Changes to a nanobody and their predicted effects on binding a plasmid stabilization protein

The target is a plasmid stabilization system protein from Pasteurellaceae, possibly a single domain of it.

Target sequence: MVPEMPPKKYVVSPQAHTNLENIFLNVAFYTCSYQSSEKLFDELFGTFELLALFPTMGIKGNLNGTREFYKRGYRIVYEVQDEYVIILAVLHCKQNIHKE

Starting nanobody, numbered sequentially along the chain: QVQLQESGGGLVQAGGSLRLSCAASGHLFKYYTVGWFRQAPGKEREFVGAIGGGGGGTSYADSVKDRFTISRDNAKNTVYLEMNNLKPEDTAVYYCAATFTSLSSRYSESDFAYWGQGTQVTVSS

Predicted complex (target, then binder):
């Protein structure tokens, strides 16, 4: 019988914190709308809550047990530990680096 | 960077009420979990209660449950601690703290990244 376990919680790493601050400001700047940034962030933080509830719903990342989940064009890199899910990074899925 | 500032402390009679405010800077404040802690003279800082970000709920220490209420006004970047039926043992310096984390029934000081300077609450008998 599996022992009763407390629900996991999420925490945000210093790297992911910096990622989130930059994403908020960049989206607000390019859309001229704080509402656009807030809508995105409601979805991102809602996703962090879901990852805490269902830690394995993301796909496996590189070695060492990282996982990834994609939301609104952002790649959420996270790691699952005993009591929490660590949000390690929040990255734009793709940059367009092509020149014509 | 989040800066936190508590206000609303003071002297109040036992049985009275007081509302503390925790004002914050920054656009992401509504997504922080905000906790209240208190430290009485000669004692360790203890958890009082917390309110989750993004429309999350509240959590309270057993000693203050049903007497204290935490709310937030995201338009004003402010979290409130409403304290009712105050007792002399509620006398302490009250601190607000914030971090990106999900709401939990279990917090320690190490869970929170940003801290205010504290506000004194004194309950006279």
């Amino acid at each position: 019988m599996v022992p009763e376990m407390p629900p996991k919680k999420y925490v945000v790493s210093p790297q992911a914190h910096t990622n989130l601050e930059n994403i908020f400001l960049n989206v607000a700047f390019y859309t001229c709308s704080y509402q656009s940034s807030e809508k995105l962030f409601d979805e991102l933080f809602g996703t962090f809550e879901l990852l805490a509830l269902f830690p394995t719903m993301g796909i496996k990342g590189n070695l060492n047990g990282t996982r990834e989940f994609y939301k609104r064009g952002y790649r959420i890199v996270y790691e699952v530990q005993d009591e929490y899910v660590i949000i390690l990074a929040v990255l734009h899925c793709k940059q367009n680096i092509h020149k014509e | 960077q989040v800066q936190l500032q508590e206000s609303g402390g003071g002297l109040v009679q036992a049985g009275g009420s007081l509302r503390l405010s925790c004002a914050a800077s920054g656009h992401l404040f509504k997504y922080y979990t905000v906790g209240w802690f208190r430290q009485a003279p000669g004692k360790e800082r203890e958890f009082v209660g917390a309110i989750g970000g993004g429309g999350g709920g509240t959590s309270y220490a057993d000693s203050v449950k049903d007497r204290f209420t935490i709310s937030r006004d995201n338009a004003k970047n402010t979290v409130y601690l409403e304290m009712n039926n105050l007792k002399p043992e509620d006398t302490a310096v009250y601190y607000c703290a914030a971090t990106f984390t999900s709401l939990s029934s279990r917090y320690s000081e190490s869970d929170f990244a940003y801290w205010g300077q504290g506000t004194q609450v004194t309950v006279s008998s």

All structures and outcomes described here come from computation, and none has been measured in the laboratory.

The first step combines Y31->L in CDR1 with S104->N in CDR3. The nanobody's Y31 lies against the target's F41, D42 and F45 and hydrogen-bonds to D42 and the backbone of E38, while S104 only grazes the target's K9. Predicted affinity decreases sharply. The variant cannot be placed reliably on the target, so its contacts are unknown. Losing the ring and hydroxyl of Y31 is a plausible cause, though the changes are not separated.

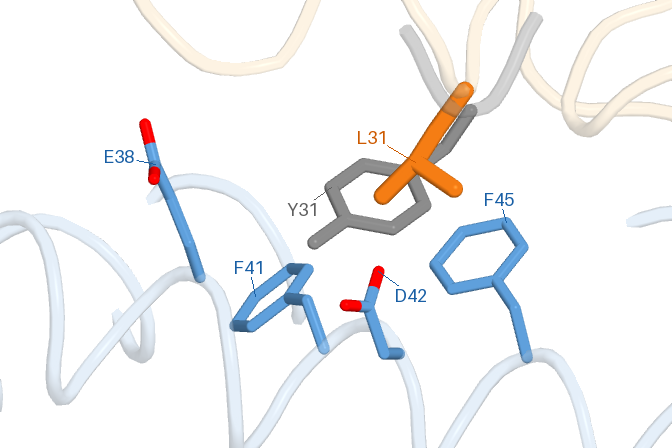
Y31->L beside the target's E38, F41, D42 and F45, with the old side chain in gray, the new one in orange and target residues in blue. Dashes in these pictures mark polar contacts in a single prediction; the discussion ignores those that don't recur across predictions.

Returning to the starting design, the next step makes Y31->W alone, replacing the same tyrosine on the target's helical surface. This is expected to help, and the variant becomes the current lead. W31 gives up the bond to the E38 backbone but keeps the one to D42, and rests against the target's F24, E38, F41 and F45. The nanobody's H27 also reaches the target's L25. The larger indole probably covers the phenylalanine cluster better while still offering a hydrogen-bond donor.

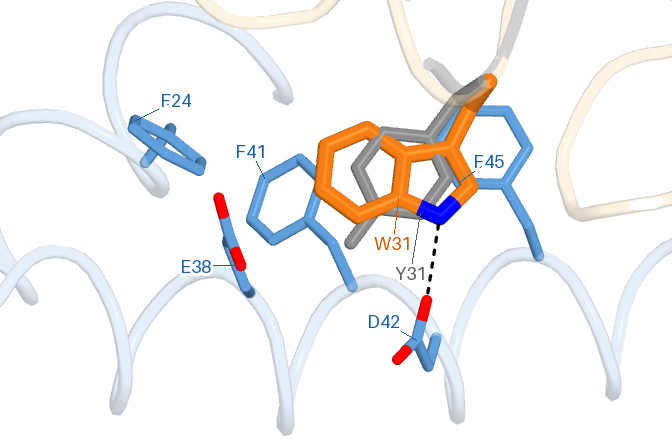
Y31->W with the target's F24, E38, F41, D42 and F45.

L28->M is then paired with W31->Y. In the current lead, L28 sits in CDR1 against the target's L20, E21, F24 and F41, beside the patch covered by W31. The pair is expected to hurt considerably. Y31 resumes its original contacts, without F24, and M28 touches only E21 and F24. Reversing the previous gain presumably accounts for part of the loss, and the flexible methionine may add to it.

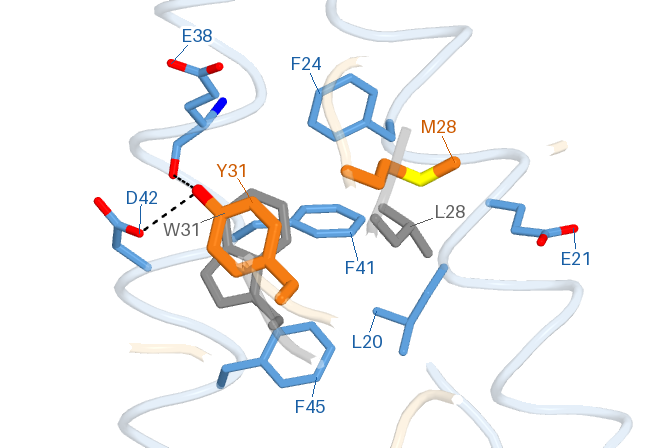
W31->Y and L28->M with the target's L20, E21, F24, E38, F41, D42 and F45.

The fourth step alters CDR3 through T99->D, F100->L and Y114->W. T99 has no stable contact, F100 lies on the target's V12, H17 and F45, and Y114 brushes H17. Predicted affinity increases, and all three changes enter the current lead. L100 keeps the phenylalanine's partners and adds a backbone-to-backbone hydrogen bond with V12, W114 settles against H17, and D99 stays clear of the target. The smaller leucine may let the loop approach the target's strand more closely, although this step alone cannot assign the credit.

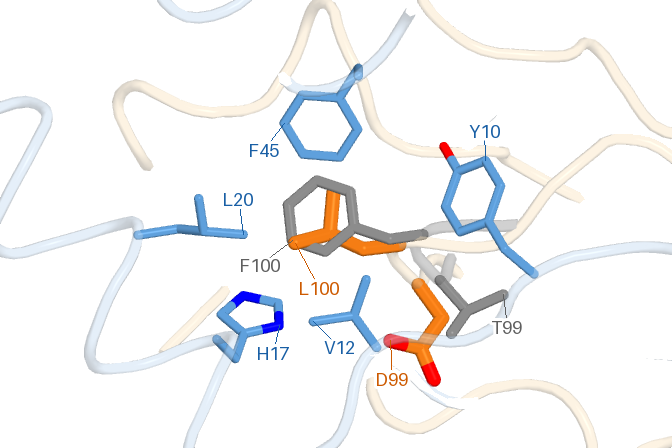
F100->L and T99->D with the target's Y10, V12, H17, L20 and F45.

D99->K reverses the charge of a nanobody residue that makes no lasting contact. The change is expected to hurt and is dropped. K99 does not engage the target either, so the contacts offer no explanation; an indirect effect on charge balance or loop shape is possible.

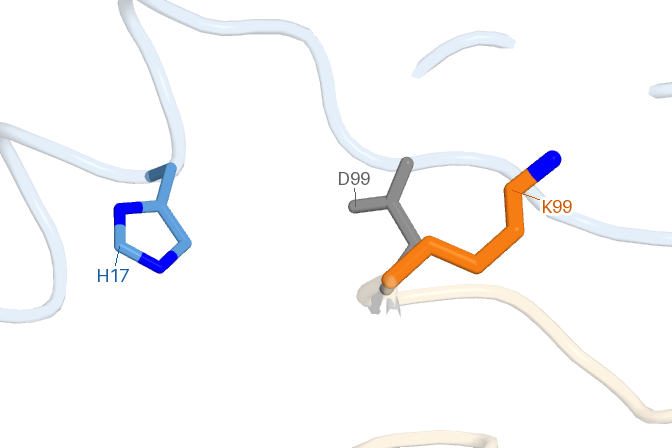
D99->K shown with the target's H17.

With L100->Y, an aromatic ring replaces the leucine that touches the target's V12, H17 and F45 and bonds to the V12 backbone. A large decrease in predicted affinity follows. Y100 retains the packing and hydrogen-bonds to H17, but the backbone bond disappears, as does the bond from the nanobody's Y32 to H17. The tyrosine seems to disturb more than it adds.

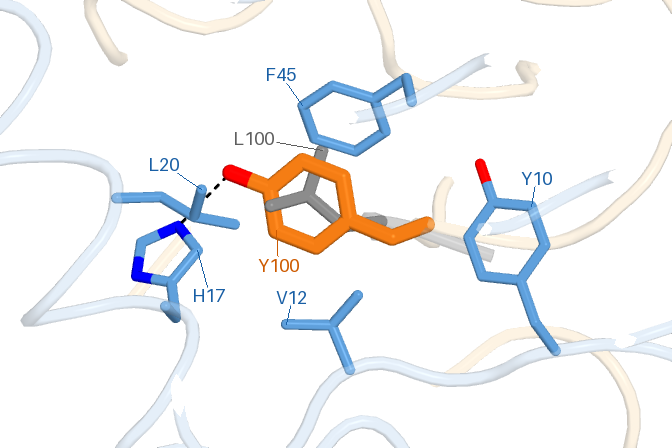
L100->Y with the target's Y10, V12, H17, L20 and F45.

Next, W114->Y restores the original residue where tryptophan leans on the target's H17. Predicted affinity is essentially unchanged, and the current lead keeps W114. Since Y114 hardly reaches H17, this contact appears to matter little and is unlikely to explain the gain in the fourth step.

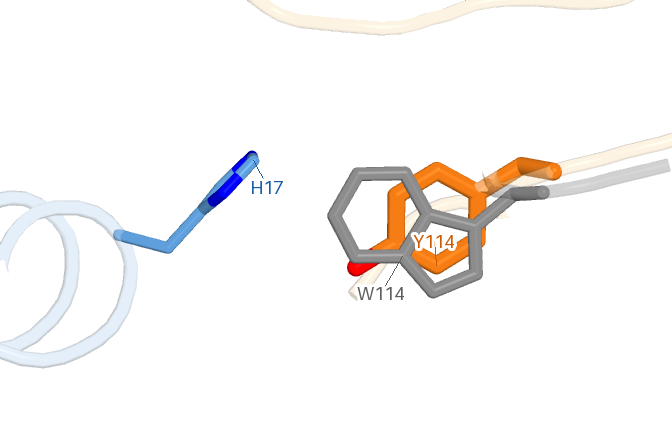
W114->Y beside the target's H17.

The eighth step brings together L28->Y, T101->L and S102->Q. L28 occupies the patch around the target's F24 and F41, T101 hydrogen-bonds to the backbone of the target's Y10, and S102 lies along K9 and Y10, pairing with the Y10 backbone. Together they are expected to hurt badly. Q102 preserves the serine's contacts, but L101 exchanges its hydrogen bond for contact with the target's V11, and Y28 no longer touches L20. The missing threonine hydroxyl or the added bulk at position 28 could be responsible.

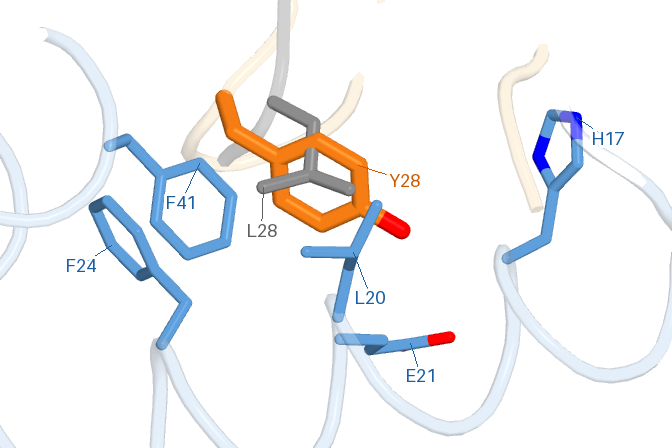
L28->Y with the target's H17, L20, E21, F24 and F41.

D99->A removes the charge from the CDR3 position that has no steady partner. It is expected to make little difference, and D99 stays. A99 also remains out of contact, while the nanobody's T101 picks up the target's V11 and its D111 bonds to the target's Y84, with no evident benefit. The negative charge thus seems dispensable, even though lysine is disfavored here.

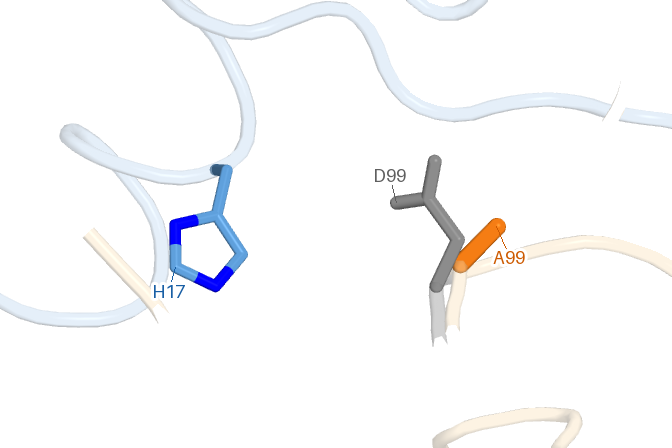
D99->A shown with the target's H17.

The following step couples W31->F with D99->S. W31 spans the target's F24, E38, F41 and F45 and bonds to D42, whereas D99 has no firm contact. Predicted affinity decreases. F31 touches F41, D42 and F45 but loses F24, E38 and the hydrogen bond, and S99 gains nothing. Because alanine is tolerated at 99, the smaller ring without a donor is the likelier cause.

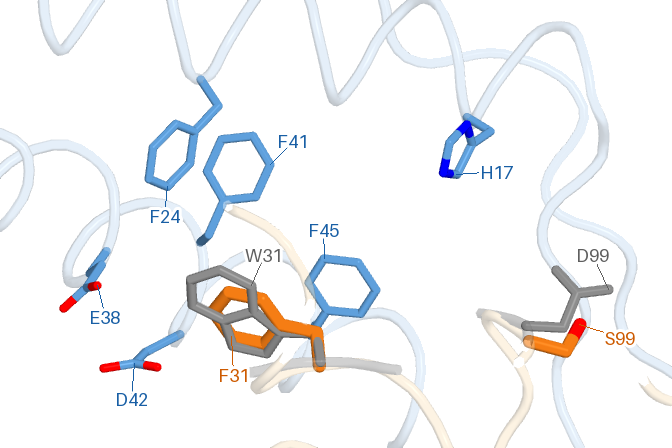
W31->F and D99->S with the target's H17, F24, E38, F41, D42 and F45.

H27->L, T101->F and S102->I put hydrophobic side chains at three polar positions. H27 rests on the target's F24, L25 and Y34, and both T101 and S102 bond to its Y10 backbone. The combination is expected to hurt. L27 loses Y34, F101 meets V11 in place of bonding to Y10, and I102 reaches the target's E49 but keeps only the main-chain bond to Y10. The nanobody's W114 also leaves H17. The added nonpolar contact apparently fails to repay these losses, whose separate costs are unknown.

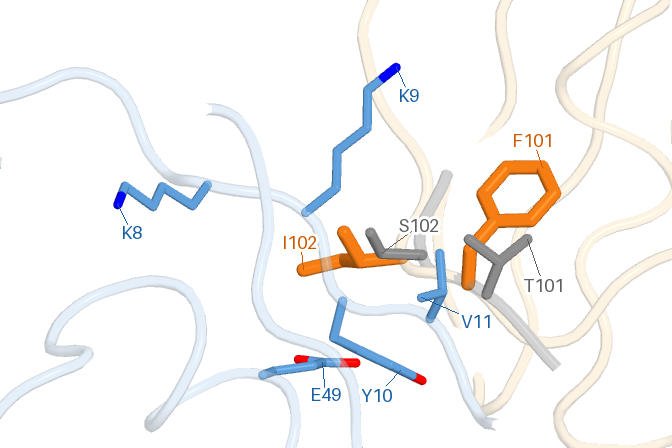
S102->I and T101->F with the target's K8, K9, Y10, V11 and E49.

In the twelfth step, W31->F accompanies Y32->V. W31 covers the target's phenylalanine cluster, and its neighbor Y32 both touches and hydrogen-bonds to the target's H17. Here predicted affinity decreases steeply. F31 shows the same reduced contacts as before, and V32 makes no stable contact. The loss exceeds that of the earlier F31 variant, which suggests that Y32's hold on H17 matters.

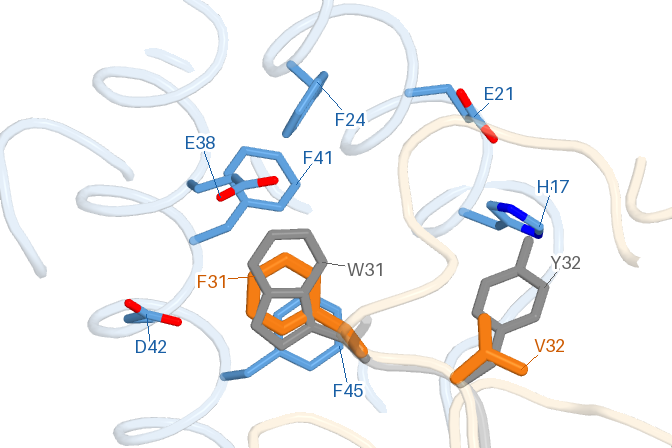
W31->F and Y32->V with the target's H17, E21, F24, E38, F41, D42 and F45.

L100->F, made alone, returns the starting residue to the site where leucine meets the target's V12, H17 and F45. The reversal is expected to hurt. F100 touches the same residues but lacks the backbone bond to V12. This isolates leucine as a contributor to the fourth step's gain, probably because it permits that main-chain pairing.

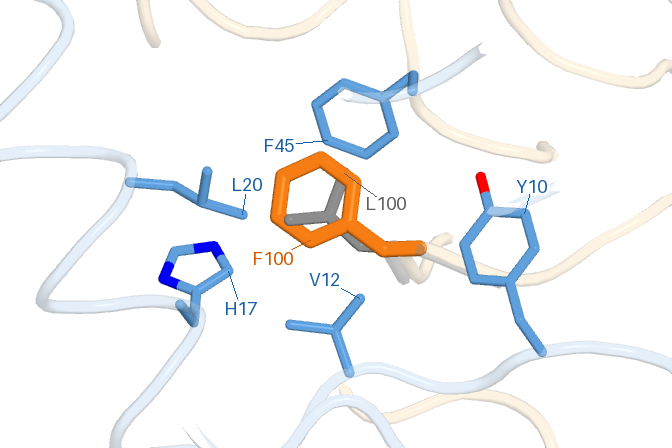
L100->F with the target's Y10, V12, H17, L20 and F45.

L28->D places a charge where leucine contacts the target's L20, E21, F24 and F41. Predicted affinity decreases, and the current lead stands. D28 retains only F41. A short carboxylate is probably ill suited to a largely nonpolar patch bordered by the acidic E21.

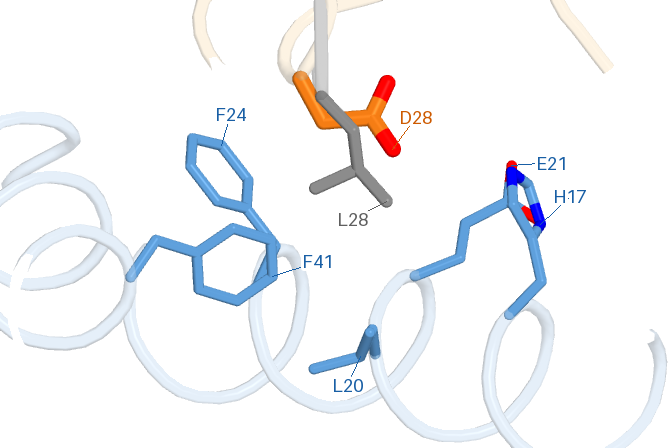
L28->D with the target's H17, L20, E21, F24 and F41.

Another step joins D99->T, S102->G and D111->Y. Of the three residues replaced, only S102 steadily engages the target in the current lead, at K9 and Y10. These changes are expected to hurt. G102 keeps the main-chain bond to Y10 but loses the serine's packing and side-chain bond, T99 has no partner, and Y111 only skims K9. Removal of the serine side chain is the most visible loss, though it is not tested alone.

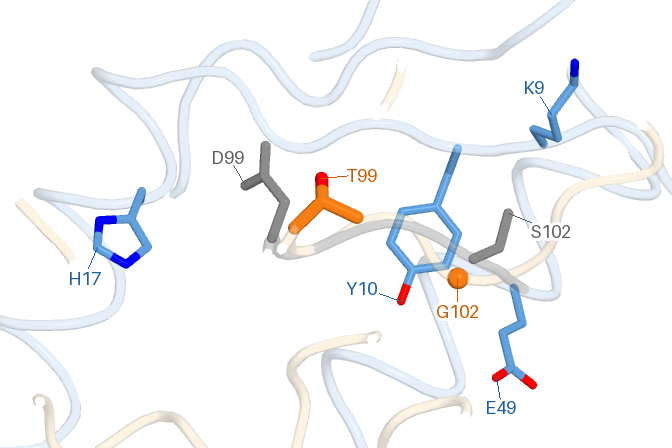
S102->G and D99->T with the target's K9, Y10, H17 and E49.

W31->R, L100->F and T101->L then act on both loops, replacing the tryptophan on the target's phenylalanine cluster and the residues bonded to its V12 and Y10 backbone. Predicted affinity decreases by a wide margin. R31 forms salt bridges with the target's E38 and D42 but misses F24, and the nanobody's K30 switches its salt bridge from D42 to E38. F100 and L101 gain contact with L20 and V11, respectively, but lose their bonds to the strand. The nanobody's Y32 also loses its bond to H17, and L28 its contact with L20. The new charge pairs seem unable to offset this combined disruption.

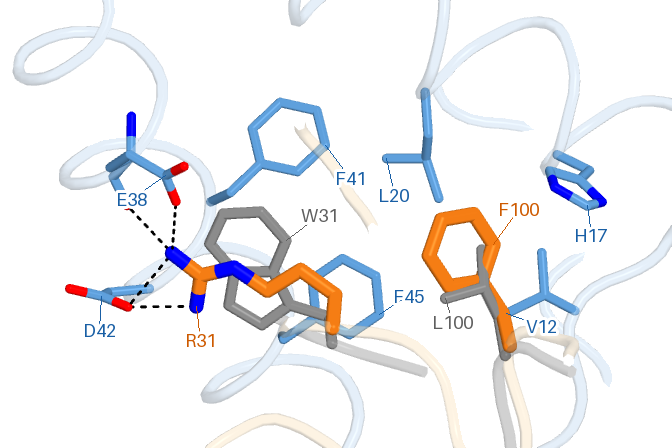
W31->R and L100->F with the target's V12, H17, L20, E38, F41, D42 and F45.

The seventeenth step makes L28->I and Y107->F. L28 lies on the target's L20, E21, F24 and F41, while Y107 in CDR3 has no persistent contact. The pair is expected to help, and both changes pass into the current lead. I28 keeps E21, F24 and F41 without L20, and F107 remains off the target. Elsewhere, the nanobody's T101 gains the target's V11 and W114 leaves H17. These contacts do not clearly explain the gain, and neither change can be credited alone.

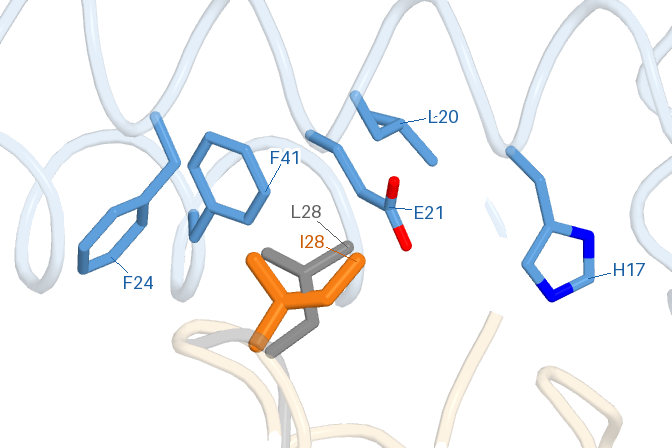
L28->I with the target's H17, L20, E21, F24 and F41.

L100->I makes the same substitution at the leucine that sits on the target's V12, H17 and F45 and pairs with the V12 backbone. Predicted affinity decreases, so L100 is retained. I100 keeps the packing but, like phenylalanine and tyrosine, lacks the backbone bond. The nanobody's T101 also loses V11, and its Q1 loses a backbone hydrogen bond to the target's E21. Branching close to the main chain may hinder strand pairing, suggesting that shape matters here as well as size.

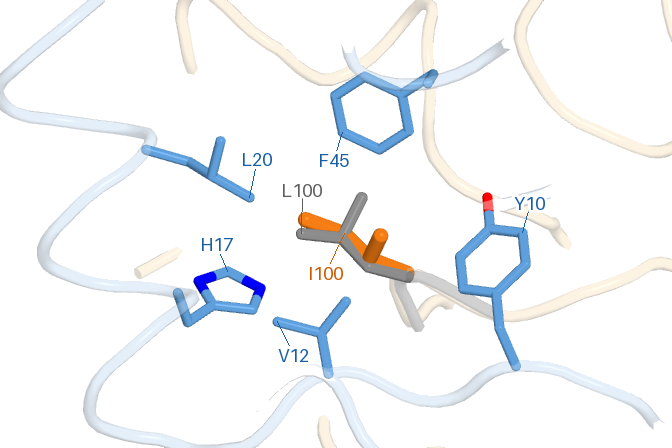
L100->I with the target's Y10, V12, H17, L20 and F45.

The best design overall comes from the seventeenth step and carries L28->I, Y31->W, T99->D, F100->L, Y107->F and Y114->W. Its interface is modelled with confidence, and its predicted affinity is far higher than that of the starting nanobody.

Final sequence: QVQLQESGGGLVQAGGSLRLSCAASGHIFKWYTVGWFRQAPGKEREFVGAIGGGGGGTSYADSVKDRFTISRDNAKNTVYLEMNNLKPEDTAVYYCAADLTSLSSRFSESDFAWWGQGTQVTVSS

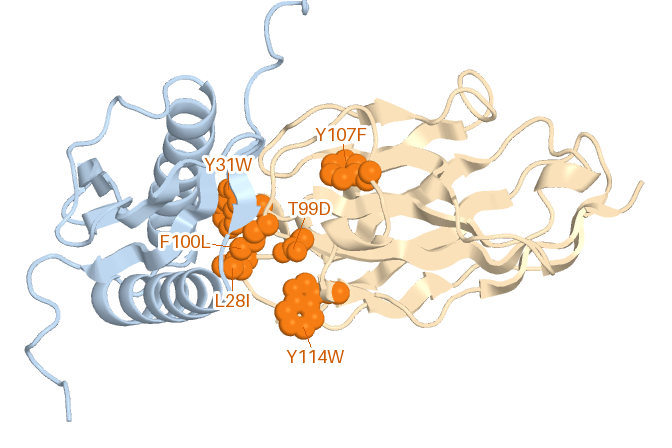
The final complex, with the target in pale blue, the nanobody in pale orange and side chains that differ from the start as orange spheres.

Against the target's helices, the predictions favor tryptophan at nanobody position 31, covering F24, F41 and F45 while bonding to D42, and a branched aliphatic residue at 28, with isoleucine in the best design. Around these, the nanobody's H27 rests on the target's F24, L25 and Y34, K30 pairs with D42, and Y32 bonds to H17. Along the target's strand from K9 to V12, they favor leucine at 100, which allows backbone pairing, followed by small hydroxyl-bearing residues at 101 and 102. Position 114 accepts tyrosine or tryptophan, and 99 accepts aspartate or alanine.

The predictions disfavor aspartate at 28, lysine at 99, and aromatic residues or isoleucine at 100. Variants that shrink the rings at 31 and 32, put arginine at 31, or remove the hydroxyls at 101 and 102 also fare poorly, although those changes are seen only in combination with others.